# Nanobody variants against a methyltransferase DNA-binding domain protein

The target is a methylated-DNA-[protein]-cysteine S-methyltransferase DNA binding domain-containing protein from unclassified Spirochaetota.

Target sequence: MKEQVMTIRWILSQIPYSRVCSYGGVAALAGVPLGARTVARLLHSCSKVDRLPWWRVIRSDGHIALPKGGGFEEQAARLAEEGIRVDSHGMVNLAEYAWYGPVPVQPGSSGQWPEA

Starting nanobody, numbered sequentially: QVQLVESGGGLVQPGGSLRLSCAASGRSLSKILINWVRQPPGKGLEWVSGIILSIDLITYADSVEGRFTIIRDNDKKMVYLQMTSLKTEDTAVYYCAKGSGGFGGREYDYEGQGTQVTVSS

A model of the two together, with the target as the first chain:
């Protein structure tokens, strides 16, 4: 469980400026199938302290998940500041803005992490 | 910094209308989440409506959608809450508040005394 959380946090930190990823997409990239709720829970507990780019995570249907008056407006504003269009219903065009994960880096002869 | 001061409350009958004002002052207003929140008698704060000026995003609580409208006047640095079809349940002290940042942000920053809206026959 700690390894999954650290991997999820790393994936979240890698979401590029001007891109979005779904909760399920983050979970899948982290190797946690059906882990969308785990990602949402992590974002709830860590968003202020860890400075994770929480606003770049949305639902897989393209909608902002945060409720009106409970973060929806701030998320929409932060996405708009990055040039991501958000419609009046909180919808983001995934064809334009979705991020599908970091560029794979082939490992050399070293340990767990790839060398550049 | 942005300062927000609300006004315009009053006594109205059920089904009536009233327009609240939120006067904004300070530096850039374009990125500020401006909210209307209210405190009914004996209850906690309830979010009513919000606007992000930079993107003209306006949202309403389900309980007021279709009855309340946010109107902005950038030249006068004013945001209004036009209330129509008022119900006794709308009786509350209304505040104009800045939104808090962060995930699940229900922390509101308000400096005014509030403006009383009373809906009674």
């Amino acid at each position: 469980m700690k390894e999954q959380v650290m991997t999820i946090r790393w994936i979240l930190s890698q979401i590029p400026y001007s891109r979005v990823c779904s909760y399920g997409g983050v979970a899948a990239l982290a190797g946690v199938p059906l882990g969308a709720r785990t990602v949402a829970r992590l974002l709830h507990s860590c968003s202020k302290v860890d400075r994770l780019p929480w606003w770049r995570v949305i639902r897989s249907d393209g909608h902002i998940a945060l409720p009106k008056g409970g973060g929806f407006e701030e998320q929409a504003a932060r996405l708009a500041e990055e040039g991501i269009r958000v419609d009046s219903h909180g919808m983001v065009n995934l064809a334009e803005y979705a991020w599908y994960g970091p560029v794979p880096v082939q490992p050399g002869s070293s340990g767990q992490w790839p060398e550049a | 910094q942005v300062q927000l001061v609300e006004s315009g409350g009053g006594l109205v009958q059920p089904g009536g209308s009233l327009r609240l004002s939120c006067a904004a002052s300070g530096r850039s207003l374009s990125k500020i989440l401006i909210n209307w929140v209210r405190q009914p008698p004996g209850k906690g704060l309830e979010w009513v409506s919000g606007i992000i000026l930079s993107i003209d995003l306006i949202t309403y609580a389900d309980s007021v959608e279709g009855r309340f409208t946010i109107i902005r006047d950038n030249d006068k640095k004013m945001v209004y809450l036009q209330m129509t079809s008022l119900k006794t349940e709308d009786t509350a002290v209304y505040y104009c508040a800045k939104g808090s940042g962060g995930f699940g942000g229900r922390e509101y920053d308000y400096e005014g005394q509030g403006t009383q809206v009373t809906v009674s026959s």

All structures and outcomes here are computed, so each ranking reflects a predicted interface and not an experiment.

## I55F and L57W

How does the starting nanobody respond to the aromatic mutations I55F and L57W?

Result: The variant ranks worse, and the start remains the working design. Binder I55 originally touches target A80, and L57 meets target F72 and E73. The variant cannot be placed reliably, perhaps because the rings crowd this patch.

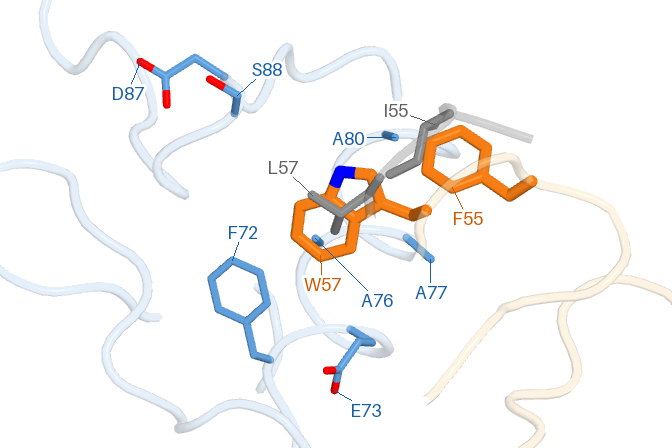
L57W and I55F near target F72, E73 and A80, with old side chains gray, new ones orange and target residues blue. Dashes in these pictures mark polar contacts in a single prediction; the text goes by what most predictions agree on, which may be fewer bonds.

## F103L

What happens when F103L swaps a ring for a branched side chain?

Result: The ranking is about the same, and F103 stays. Both side chains contact target L43, H44, W54 and L66, suggesting that this largely hydrophobic patch does not require a ring.

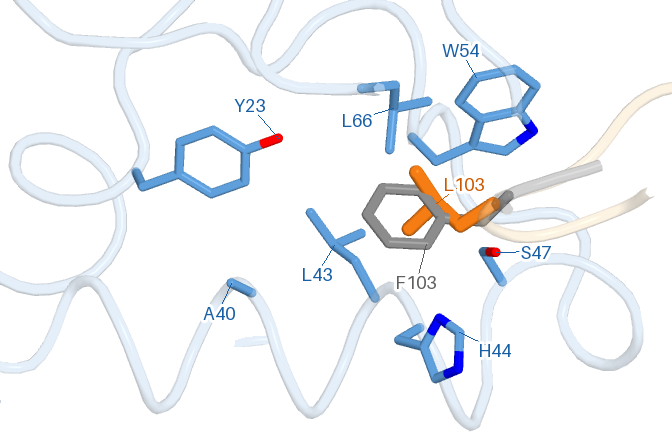
F103L beside target L43, H44, W54 and L66.

## I52H, T59H and F103D

How do I52H, T59H and F103D fare together?

Result: They rank worse and are dropped. In the working design, I52 touches target E73 and A77, T59 hydrogen-bonds to E73, and F103 fills the hydrophobic patch. No dependable binding mode emerges for the variant. Burying aspartate could be costly, but the histidines may also contribute.

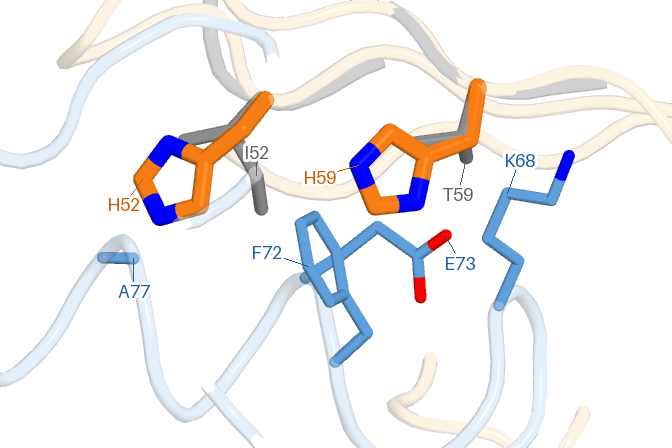
T59H and I52H laid onto the earlier design's pose, near target K68, F72, E73 and A77.

## I52F and I55M

What comes of I52F and I55M, which keep both positions hydrophobic?

Result: This pair ranks worse and is set aside. The binder's isoleucines lie against the target helix carrying E73, A77 and A80. With their replacements the placement becomes uncertain, so shape may matter as well as hydrophobicity.

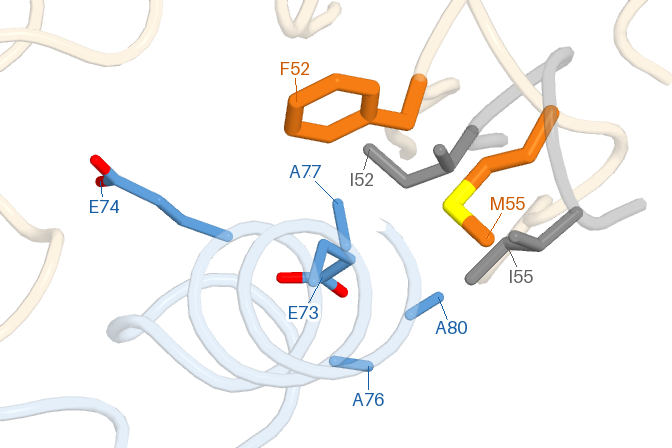
I55M and I52F beside target E73, A77 and A80.

## L33Y and T59H

What is the effect of introducing rings through L33Y and T59H?

Result: The variant ranks worse and is not kept. Binder L33 and T59 both contact target E73, with T59 also reaching K68 and F72. Larger residues may fit poorly there, though the modelled complex is too uncertain to show it.

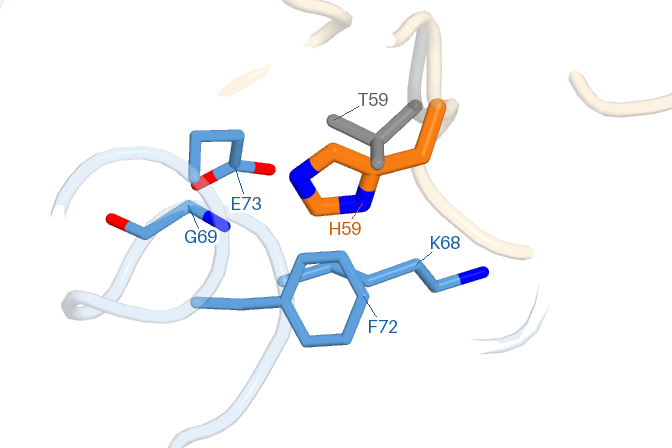
T59H overlaid on the earlier design's pose, with target K68, G69, F72 and E73.

## F103Y

What does adding a hydroxyl through F103Y do?

Result: It ranks better and becomes the working design. Binder Y103 retains the contacts with target L43, H44, W54 and L66, reaches V49 and Y23, and hydrogen-bonds to Y23. Tyrosine seems to suit a hydrophobic patch with a polar partner at its edge.

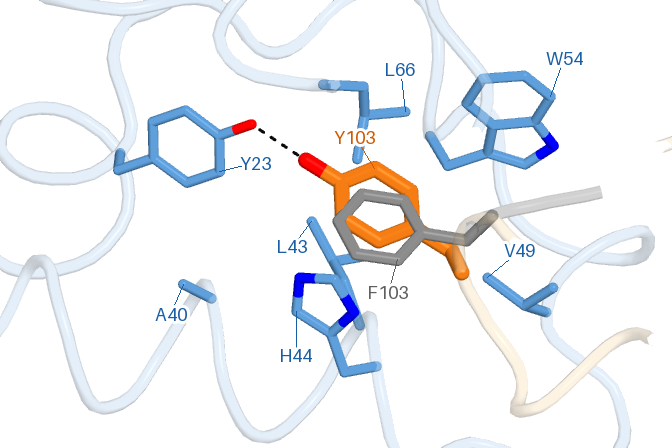
F103Y among target Y23, L43, H44, V49, W54 and L66.

## L33I, I55W and Y103W

Where does the combination of L33I, I55W and Y103W land?

Result: It ranks far worse and is discarded. Binder I33 adds target E74, while W55 trades target A77 for A76, A80 and V86. Binder W103 loses target V49 and Y23, hydrogen bond included. That loss may matter, but the three effects are not separated here.

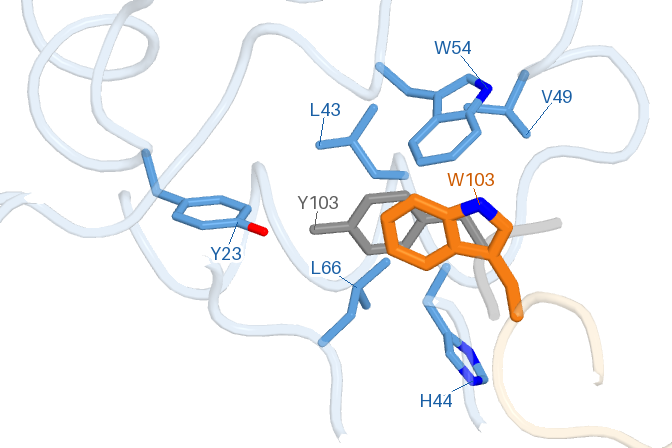
Y103W with target Y23, L43, H44, V49, W54 and L66.

## L33I

What does L33I do alone?

Result: The ranking hardly moves, so L33 stays. Isoleucine keeps target E73 and adds E74 without evident benefit. This points to one or both tryptophans as the previous variant's problem.

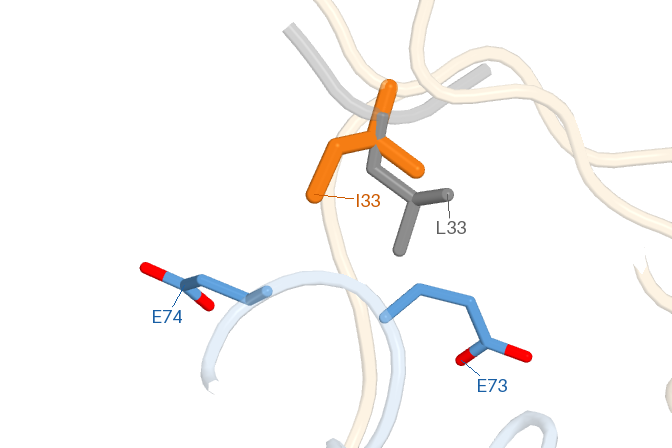
L33I next to target E73 and E74.

## G104R

What follows when G104R replaces glycine with a long, charged residue?

Result: The variant ranks about level and is not adopted. Binder G104's backbone hydrogen bonds to target L43 and H44 give way to arginine resting against H44. The binder shifts, losing the bonds from Y103 to target Y23 and from Y108 to target G69. New contacts may compensate: binder W47 meets target E73, I52 meets target A76, and Y103 forms a backbone hydrogen bond with target D50.

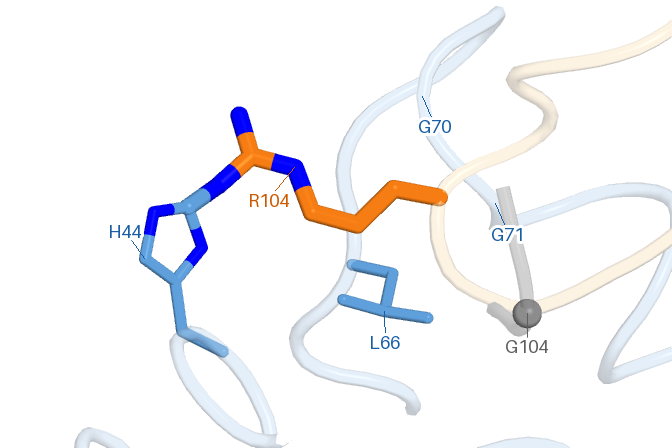
G104R near target H44, L66 and G70, with the old binder laid onto the new pose.

## L57K and R106W

How does the design take L57K with R106W?

Result: It ranks far worse, and neither is kept. Binder L57 touches target E73 beforehand, while R106 forms salt bridges with target D50 and E74, close to the like-charged R78. The variant has no trustworthy placement, leaving the cause unresolved.

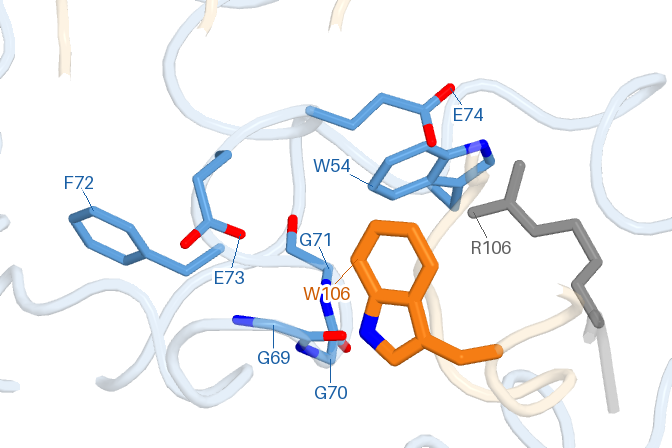
R106W superimposed on the earlier design's pose, near target W54, G70 and E74.

## G104I

How does the hydrophobic mutation G104I compare?

Result: It roughly ties with the working design, which keeps G104. Like arginine, isoleucine leans on target H44, giving up glycine's backbone bonds and the bond between binder Y103 and target Y23. The same gains at target E73, A76 and D50 may offset this.

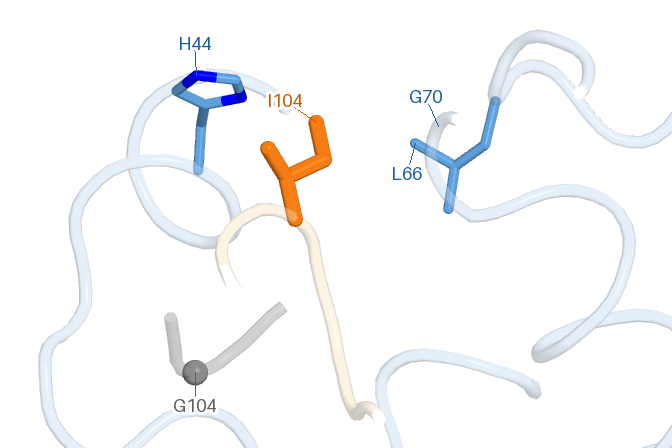
G104I near target H44, L66 and G70, with the old binder overlaid on the new pose.

## S30G, G101E and R106G

What do S30G, G101E and R106G do in combination?

Result: The variant ranks better, and all three are carried forward. Binder position 101 goes from grazing target G69 and G70 to a backbone hydrogen bond with R78. R106G removes the salt bridges to target D50 and E74, but also a possible repulsion from R78. Binder position 30 makes no lasting contact either way.

The binder shifts, bringing W47 to target E73 and I52 to target A76, while Y103 leaves target V49. No single mutation can take the credit.

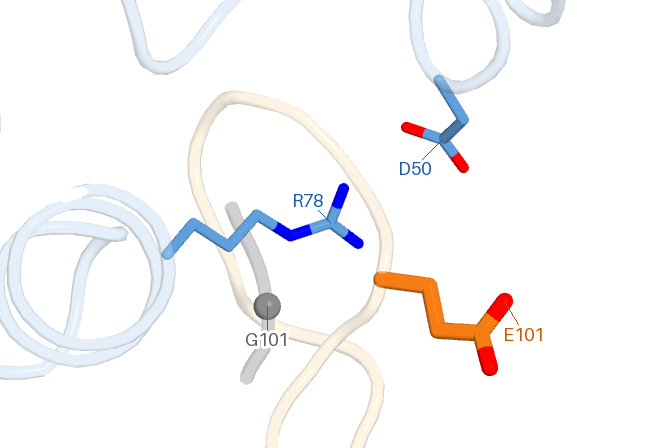
G101E with target D50 and R78, the old binder laid onto the new pose.

## S28T and G106R

What happens when S28T accompanies G106R, which restores the arginine?

Result: Together they rank better, giving a new working design. Binder R106 now hydrogen-bonds to the backbone of target G69 and rests on G70. Binder Y103 gains a backbone hydrogen bond with target S47, while E101 loses its own with target R78. Position 28 has no stable contact, so arginine's hold on the loop is the likelier explanation, though it is not tested alone.

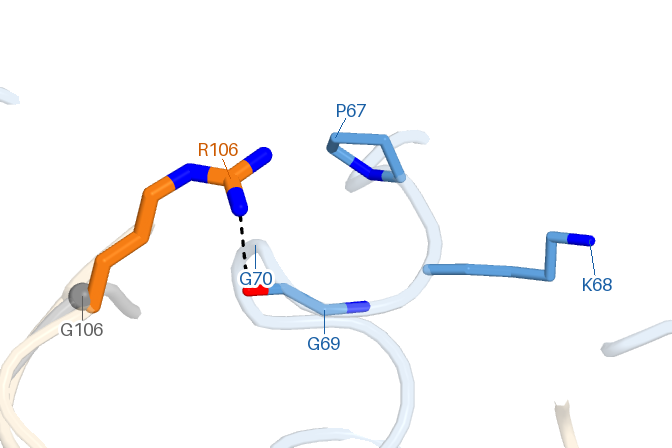
G106R beside target P67, K68, G69 and G70.

## Y103F

What does removing the hydroxyl through Y103F do in this setting?

Result: Phenylalanine ranks worse, so Y103 stays. The ring keeps the hydrophobic patch and adds target V49, but loses the hydrogen bonds to Y23 and S47. New backbone bonds from binder E101 to target R78 and from G104 to target G71 apparently do not make up the difference.

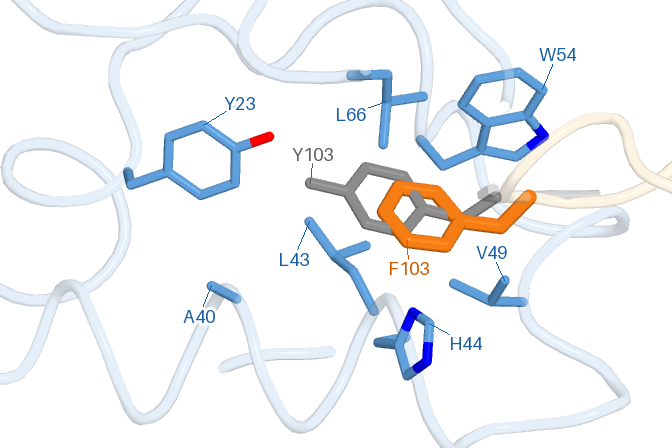
Y103F among target Y23, L43, H44, V49, W54 and L66.

## I52G and Y108L

How do the smaller residues of I52G and Y108L perform?

Result: They rank far worse and are rejected. Binder position 52 lets go of target E73, A76 and A77, and leucine cannot replace Y108's hydrogen bond to the target G69 backbone. Binder L57 also loses target S88, and E65 its salt bridge with target K68. Either mutation could be responsible.

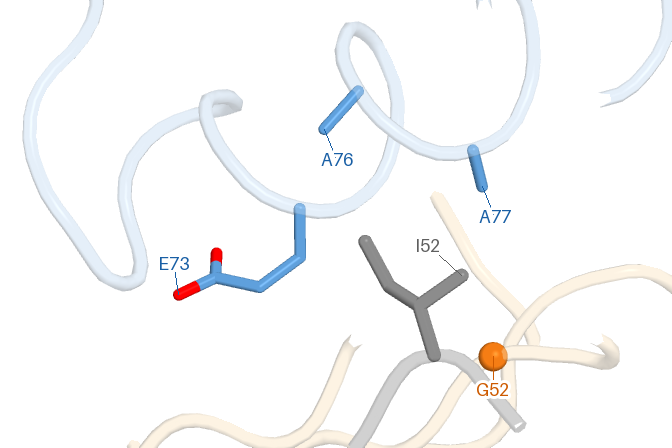
I52G facing target E73, A76 and A77.

## L33G, S100D and Y108K

What is the outcome of combining L33G, S100D and Y108K?

Result: This variant ranks far worse, leaving the working design unchanged. Binder D100 forms a salt bridge with target K48, where serine only brushes E74 and R78. However, binder G33 loses target E73 and E74, and K108 merely skims target G69 without the hydrogen bond. Other contacts rearrange, and the losses seem to outweigh the new charge pair.

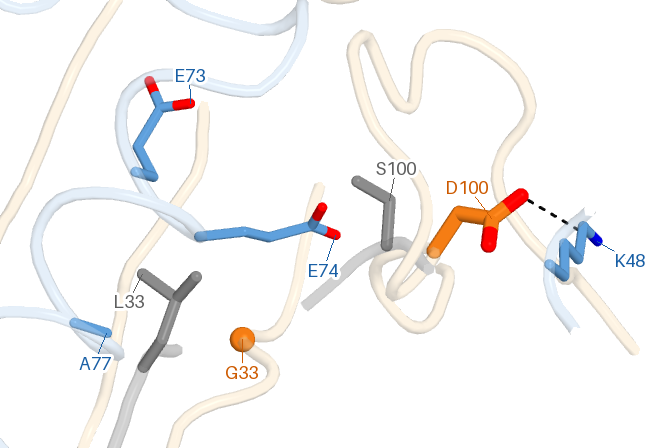
L33G and S100D with target K48, E73, E74 and A77.

## L57K and E101W

How does L57K fare alongside E101W?

Result: The pair ranks far worse and is not retained. In the working design, L57 contacts target F72 and S88, and E101 forms a salt bridge with target R78. Tryptophan cannot supply that charge, and lysine may suit F72 poorly, but no reliable complex is available to confirm either idea.

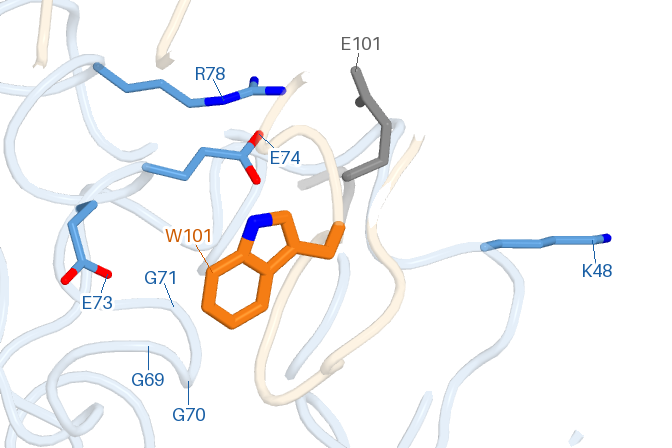
E101W near target K48, E73, E74 and R78.

## The resulting design and the target's preferences

The best design overall carries S28T, S30G, G101E and F103Y. It ranks far better than the start, and its interface is predicted with confidence.

Final sequence: QVQLVESGGGLVQPGGSLRLSCAASGRTLGKILINWVRQPPGKGLEWVSGIILSIDLITYADSVEGRFTIIRDNDKKMVYLQMTSLKTEDTAVYYCAKGSEGYGGREYDYEGQGTQVTVSS

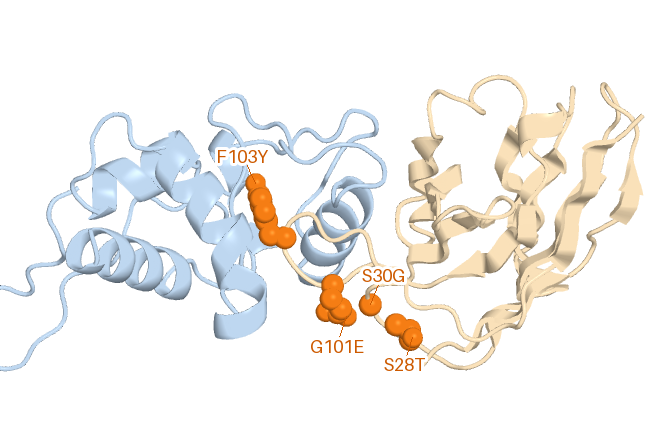
The whole final complex, with the target pale blue, the binder pale orange and side chains that differ from the start as orange spheres.

The predictions favor tyrosine at binder position 103, covering target L43, H44, W54 and L66 while hydrogen-bonding to Y23. That bond appears helpful but replaceable, since the position 104 variants lose it without falling in rank. Along the target surface from F72 to A80, they favor aliphatic residues at binder positions 33, 52, 55 and 57, with T59 hydrogen-bonding to target E73.

Polar contacts complete the modelled interface. Acidic binder residues D62 and E65 pair with target K68, and E101 with target R78, while binder R106 and Y108 hydrogen-bond to the backbone of target G69.

The predictions disfavor variants with rings at binder positions 33, 52, 55, 57 or 59, glycine at 33 or 52, lysine at 57, tryptophan at 101, 103 or 106, aspartate at 103, or leucine or lysine at 108. These warnings all come from combined mutations, so each is tentative for any one position.